Scientist: One target lysine stands out, sitting at the end of a helix with its backbone hydrogen-bonded to an antibody loop. The target is a ParB N-terminal domain-containing protein: MISLKKLAADGLIKLTDARRKYTIDGVQRLEAIYRIPLKYLYYNNQNGRISTALQKYVSGHPEVVLNPALDDENPEYNDLFESFIFKSNEQRMKATQESISDRGQEEPGVVLDDGRVIDGNRRFTALRRIQKSKGIEQYFEAAILDFDITNSVDKKNNQAA

The starting binder is an antibody Fv: VH: QVQLKESGPGLVAPSQSLSITCTVSGFPLYRYDVHWVRQPPGKGLEWLGVINIIGSPDYNSALMSRLSINRDNSKSQVFLKLNSLQTDDTAIYYCARVIQRYLYLLEYWGQGTLVTVSA VL: DIQMTQSPASLSASVGETVTITCRASENVYKAVAWYQHKQGKSPQLLVYNADNLAEGVPSRFSGSGSGTQFSLKINSLQPEDFGSYYCQHLTPDTATFGGGTKLEIK

Colleague: That lysine is K134. Every structure and outcome here is computed, and none has been checked by experiment. HC and LC mark the binder's heavy and light chains, numbered sequentially rather than by an antibody scheme; other residues are the target's. Each round is compared with the baseline, the best design so far.

Scientist: HC N52 grazes K87, HC I54 rests against Y57, S83, F84 and K87, LC T92 meets S133, and LC P93 meets K132. How would HC N52E/I54W with LC T92H/P93E change the interaction?

Colleague: It would weaken it greatly, by prediction. The new HC and LC glutamates form salt bridges with K87 and R129, respectively. But the tryptophan misses F84, the histidine has no stable partner, and HC I53 leaves D79 and L80. Added charge pairs apparently cannot repay the lost packing.

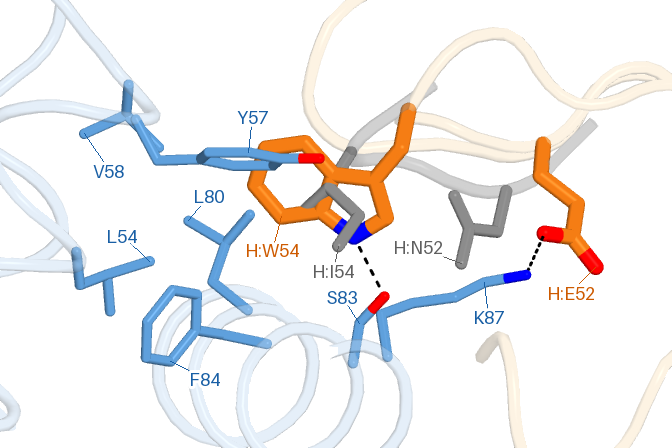
HC N52E/I54W near Y57, S83, F84 and K87, with old side chains gray, new ones orange and target residues blue. Each close-up shows one of several predicted models, with close polar atoms joined by dashes; some don't hold up in repeat predictions, and the text doesn't count them.

Scientist: LC T92 sits on S133, and LC D94 forms a salt bridge with R129. Would LC T92G/D94E be a stronger or a weaker candidate?

Colleague: Much weaker, the prediction suggests, with no reliable docking arrangement. Glycine may loosen the loop, or glutamate's extra length may misplace the charge.

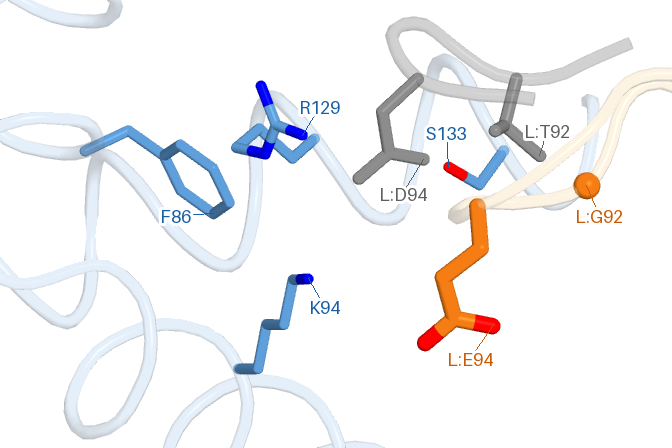
LC T92G/D94E overlaid on the baseline pose near R129 and S133.

Scientist: HC Y30 lies against E63 and V64, and HC I54 against the patch around F84. Would HC Y30N/I54T be a gain or a loss for binding?

Colleague: A large predicted loss. The binder cannot be placed with confidence. Both replacements are small and polar, so they probably bury less nonpolar surface.

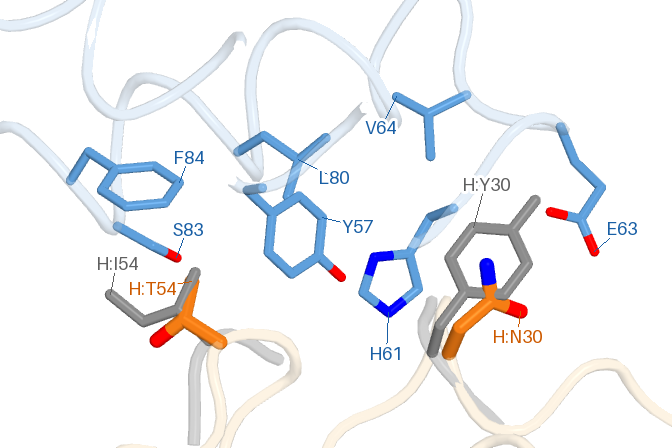
HC Y30N/I54T overlaid on the baseline pose near E63, V64 and F84.

Scientist: LC L91 only brushes K132, while LC P93 presses against it. Does LC L91Y/P93M favour binding or disfavour it?

Colleague: Disfavours it, as modelled. The tyrosine finds S133, the methionine Q97, and HC L103 replaces HC Y104 on K132. The likely cost is that LC K31 loses its backbone bond to K134, and HC D58 its salt bridge to K87.

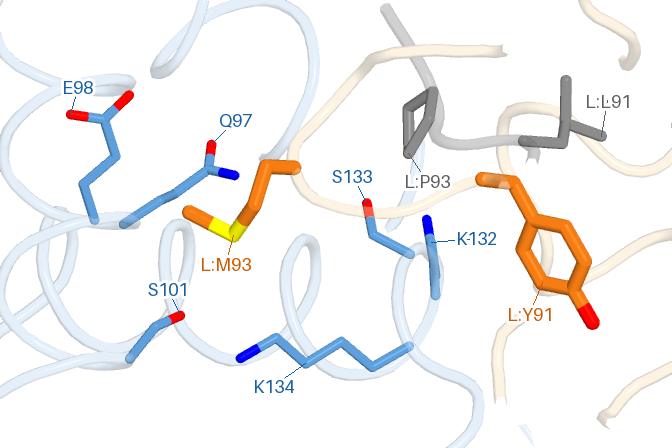
LC L91Y/P93M near Q97, K132 and S133, with the old binder overlaid on the new pose.

Scientist: Neither HC Q100 nor LC A51 consistently touches the target. If we make HC Q100Y with LC A51V, do we lose affinity?

Colleague: No, we gain predicted affinity, and both swaps enter the baseline. Neither new residue makes a lasting contact, so the contacts don't explain the gain.

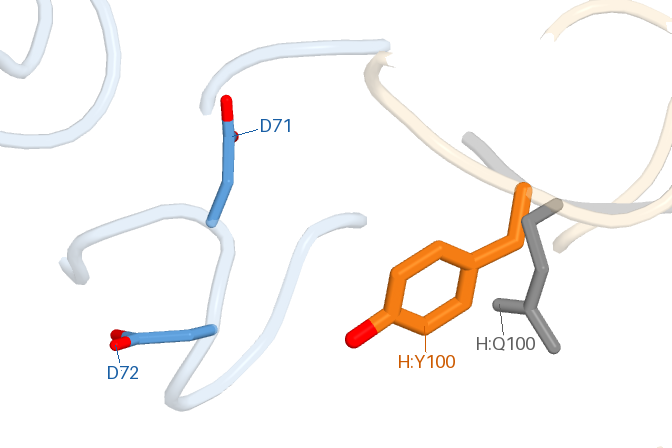
HC Q100Y with target D71 and D72.

Scientist: HC I54 now covers S83, F84 and K87, and HC S56 touches K87. LC K31 bonds to K134's backbone and leans on I136, while LC D94 pairs with R129 near E90. Tell me if HC I54F/S56Y with LC K31T/D94Q compromises binding.

Colleague: Yes, predicted binding is badly compromised, and no trustworthy pose emerges. Two aromatic rings may crowd the helix carrying K87, and neutral glutamine cannot form a salt bridge.

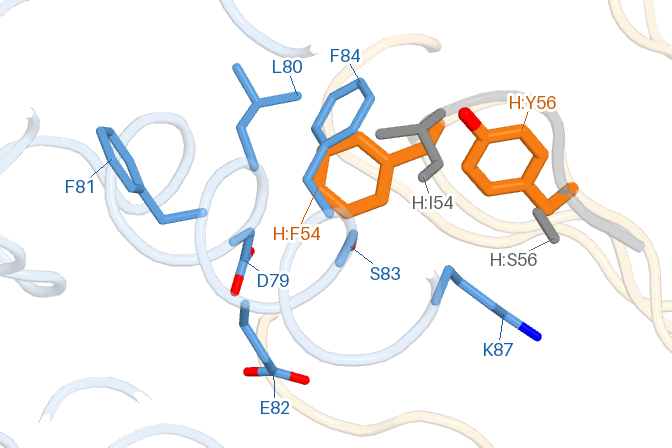
HC I54F/S56Y overlaid on the baseline pose near S83, F84 and K87.

Scientist: HC I53 hydrogen-bonds to Y57 through its backbone and nestles against D79 and L80. LC V29 skims K134. How would HC I53Q with LC V29W change the interaction?

Colleague: It would be expected to weaken it sharply. The glutamine keeps the Y57 bond and adds others to S83 and D79's backbone. However, the tryptophan finds no firm contact, the pose shifts, and LC P93 leaves K132. Burying a polar group costs it its bonds to water, which may cancel the benefit, or the tryptophan may distort its loop.

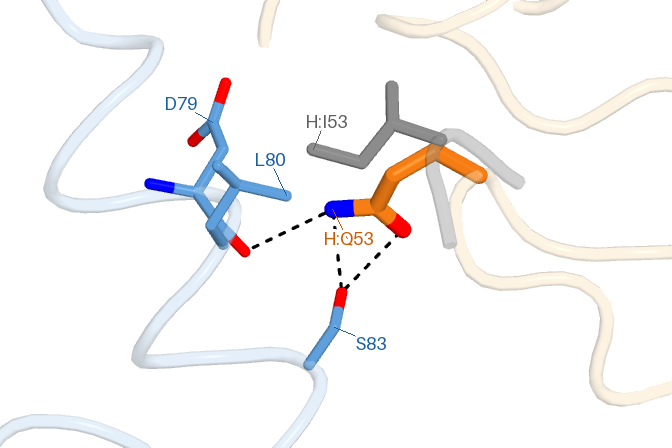
HC I53Q beside D79, L80 and S83.

Scientist: HC R31 forms a salt bridge with E76, and HC S56 touches K87. Would HC R31S/S56K be a stronger or a weaker candidate?

Colleague: Far weaker, it seems, and its computed placement is uncertain. Plausibly the swaps both remove an attraction and add a repulsion, setting a lysine beside K87.

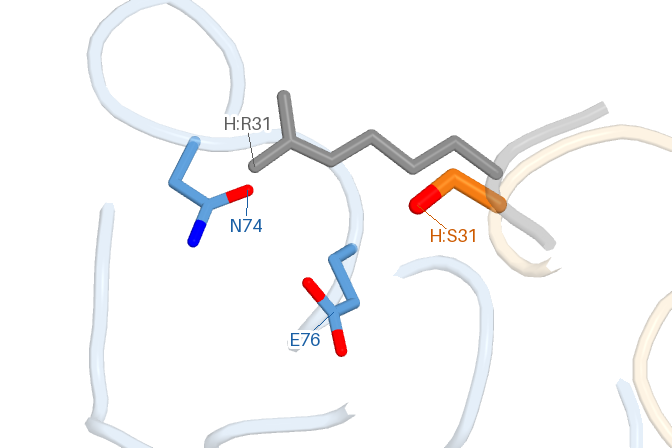
HC R31S overlaid on the baseline pose near N74 and E76.

Scientist: HC Y100 has no regular partner, while HC Y104 lies on K132. Would HC Y100Q/Y104T be a gain or a loss?

Colleague: A loss, by prediction. The restored glutamine just brushes P75, E76 and D79, and the threonine hardly reaches K132, though LC P93 gains S133. This round undoes part of an earlier gain while removing another ring, so either tyrosine could matter.

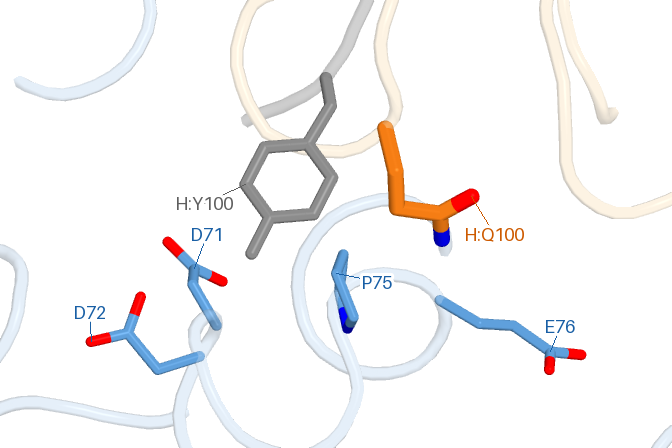
HC Y100Q near D71, D72, P75 and E76.

Scientist: HC R101 grazes K132, and HC Y104 rests on it. LC Y30 covers K134 and I136, and LC P93 meets R129 and K132. Does HC R101F/Y104Q with LC Y30E/P93Y favour binding or disfavour it?

Colleague: Strongly disfavours it in the prediction, which settles on no dependable pose. Three loops around one target segment change together, perhaps spoiling their fit, but no single swap can be blamed.

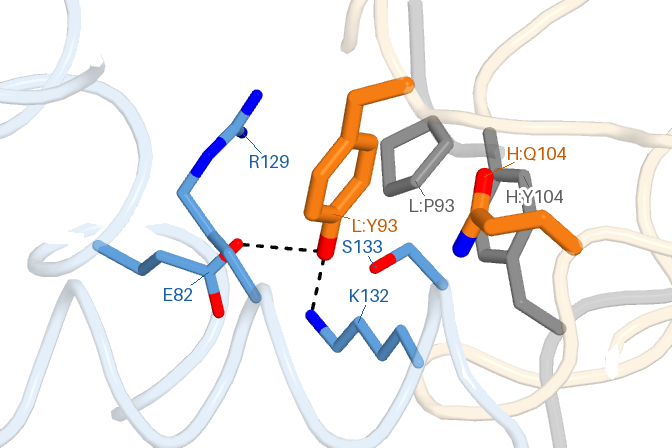
LC P93Y and HC Y104Q near R129, K132 and S133.

Scientist: HC L103, L105 and L106 make no stable target contacts. LC K31 holds K134's backbone and touches I136. If we make HC L103G/L105P/L106R with LC K31R, do we lose affinity?

Colleague: No, computed affinity rises, and all four join the baseline. LC R31 keeps those contacts and adds G135. HC G103 skims Q131 and K132, while HC P105 and R106 stay unengaged. HC Y104 leaves K132, and HC D58 is no longer close to the like-charged E90. Broader packing by LC R31 or a reshaped HC loop could be responsible.

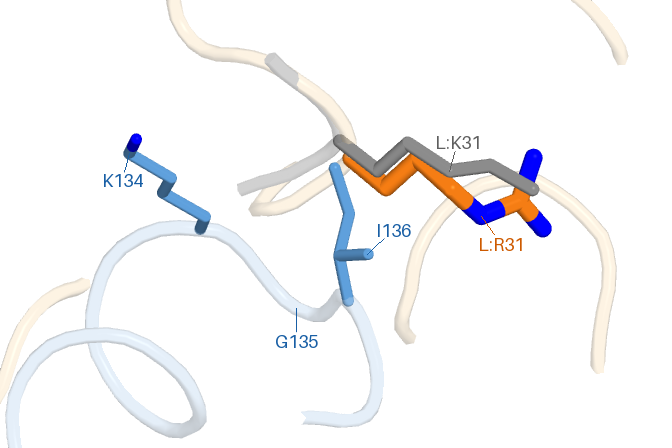
LC K31R beside K134, G135 and I136.

Scientist: HC P57 and HC E107 also lack consistent target contacts. Tell me if HC P57A/E107T compromises binding.

Colleague: It doesn't; it strengthens predicted binding, and both swaps are carried forward. Neither replacement engages the target, so any benefit is presumably indirect.

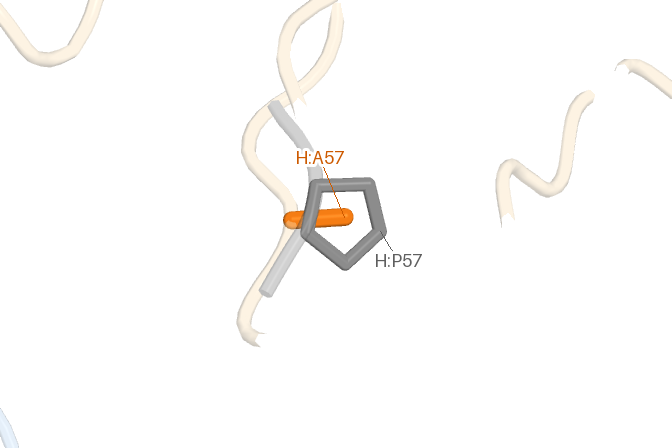
HC P57A, with no target residue close enough to draw.

Scientist: HC Y100 now rests on K132. LC R31 spans K134 to I136, LC P93 meets R129, K132 and S133, and LC D94 pairs with R129. How would HC Y100E with LC R31I/P93R/D94E change the interaction?

Colleague: It would weaken it considerably, as modelled. LC R93 and HC R101 gain salt bridges to D79, and LC E94 keeps R129 while touching F86. But the pose shifts, HC E100 disengages, LC I31 bonds to S133's backbone instead of K134's, and LC Y30 loses I136. The original alignment may be worth more than the added bridges.

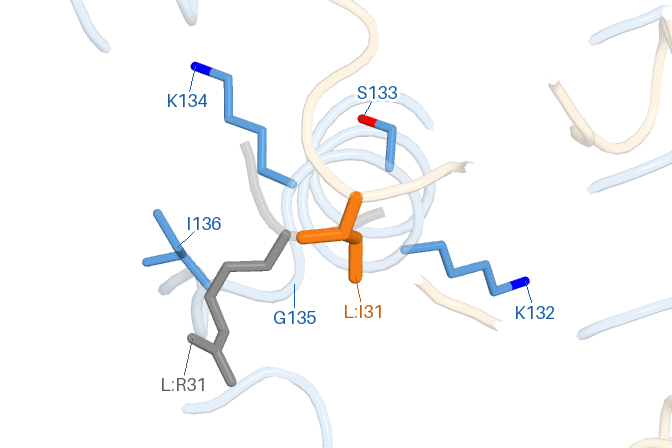
LC R31I along target K132 to I136.

Scientist: HC Y30 lies against E63, V64 and E76, hydrogen-bonding to the last. HC I54 covers S83, F84 and K87, HC Y102 meets K39 and D72, and HC Y104 grazes G135. Would HC Y30L/I54Y/Y102L/Y104M be stronger or weaker?

Colleague: Much weaker, by prediction. HC L30 moves to Y57, HC L102 moves to L38, R128, Q131 and K132, and the methionine finds no partner. HC Y54 keeps the same neighbours, yet HC I53 loses D79 and L80, and HC S56 loses K87. Those losses also accompany HC I54W, suggesting that a large ring there displaces the loop.

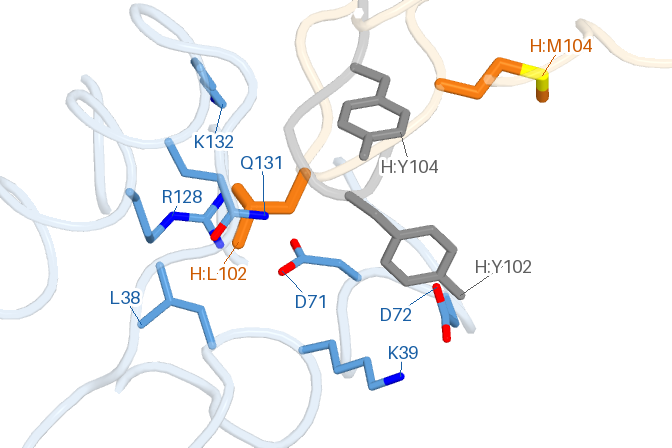
HC Y102L/Y104M among L38, K39, D72, R128 and K132.

Scientist: LC N50 brushes G135, and LC D94 pairs with R129 despite the nearby negative E90. Would LC N50Q/D94Y be a gain or a loss?

Colleague: A predicted loss. The glutamine still only brushes G135. The tyrosine hydrogen-bonds to E82 and lies against R129, which probably cannot replace the charge pair. The HC also loses packing on K39, K87 and K132.

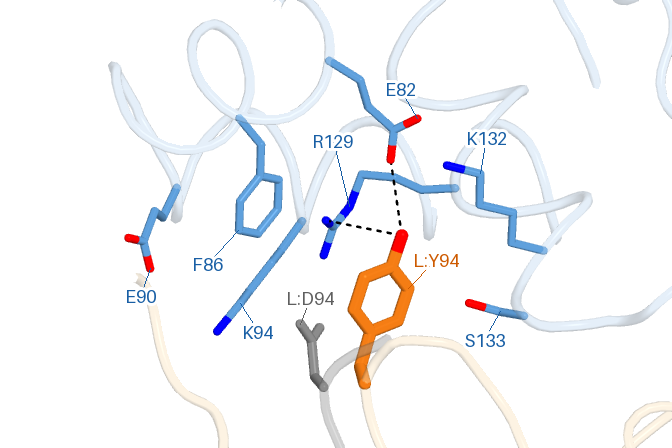
LC D94Y near E82, E90 and R129.

Scientist: HC R31 pairs with E76, and LC Y30 covers K134 and I136. Does HC R31G with LC Y30T favour binding or disfavour it?

Colleague: Heavily disfavours it, as computed. The threonine keeps both partners, but the glycine scarcely reaches E76, and LC P93 leaves S133. The missing salt bridge is a likely cause, consistent with the HC R31S round, though neither round isolates it.

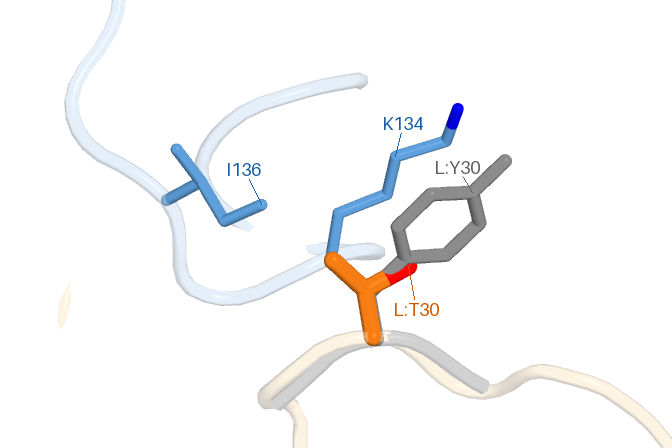
LC Y30T beside K134 and I136.

Scientist: HC Y102 sits against K39 and D72, and HC Y104 skims G135. If we make HC Y102L/Y104R, do we lose affinity?

Colleague: Yes, predicted affinity falls steeply. Neither replacement holds a contact, although HC R31 adds packing on E76. Leucine may lack the reach for K39 and D72, and arginine may be unwelcome near the target's lysines.

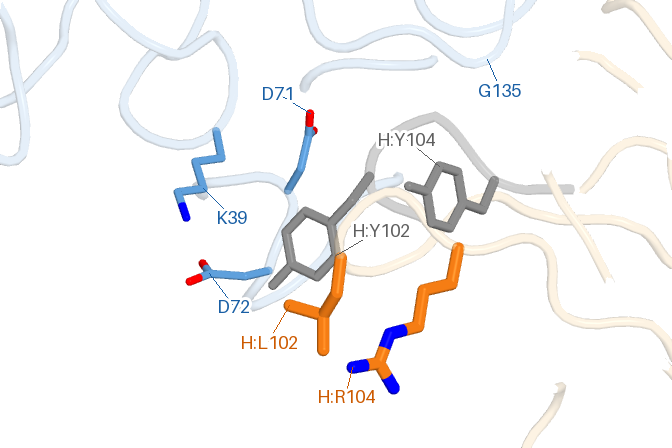
HC Y102L/Y104R near K39, D72 and G135.

Scientist: Which design comes out best overall?

Colleague: The one carrying HC P57A/Q100Y/L103G/L105P/L106R/E107T and LC K31R/A51V. It has a confidently modelled interface and is predicted to bind far better than the start: VH: QVQLKESGPGLVAPSQSLSITCTVSGFPLYRYDVHWVRQPPGKGLEWLGVINIIGSADYNSALMSRLSINRDNSKSQVFLKLNSLQTDDTAIYYCARVIYRYGYPRTYWGQGTLVTVSA VL: DIQMTQSPASLSASVGETVTITCRASENVYRAVAWYQHKQGKSPQLLVYNVDNLAEGVPSRFSGSGSGTQFSLKINSLQPEDFGSYYCQHLTPDTATFGGGTKLEIK

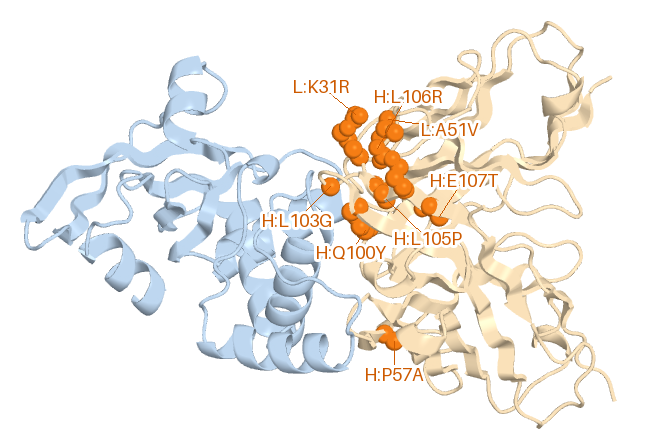
The final complex, with the target pale blue, the binder pale orange and changed side chains as orange spheres.

Scientist: So what does this target want from a binder?

Colleague: The predictions favour aliphatic side chains, HC I53 and I54, along the helix from D79 to K87. They favour matched charges: HC R31 with E76, HC D58 with K87, and LC D94 with R129. Tyrosines supply broad packing, with HC Y30 on E63, V64 and E76, HC Y100 on K132, HC Y102 on K39 and D72, and LC Y30 on K134 and I136. LC R31 and A32 hold K134 backbone to backbone, while the compact LC T92 and P93 fit against S133.

They disfavour large rings at HC 54, bulky replacements for LC P93, removing existing salt bridges, and trading packing for new polar contacts. Because swaps come in groups, these preferences are inferences. The predicted gains come from keeping the established contacts while changing mostly residues that do not yet touch the target.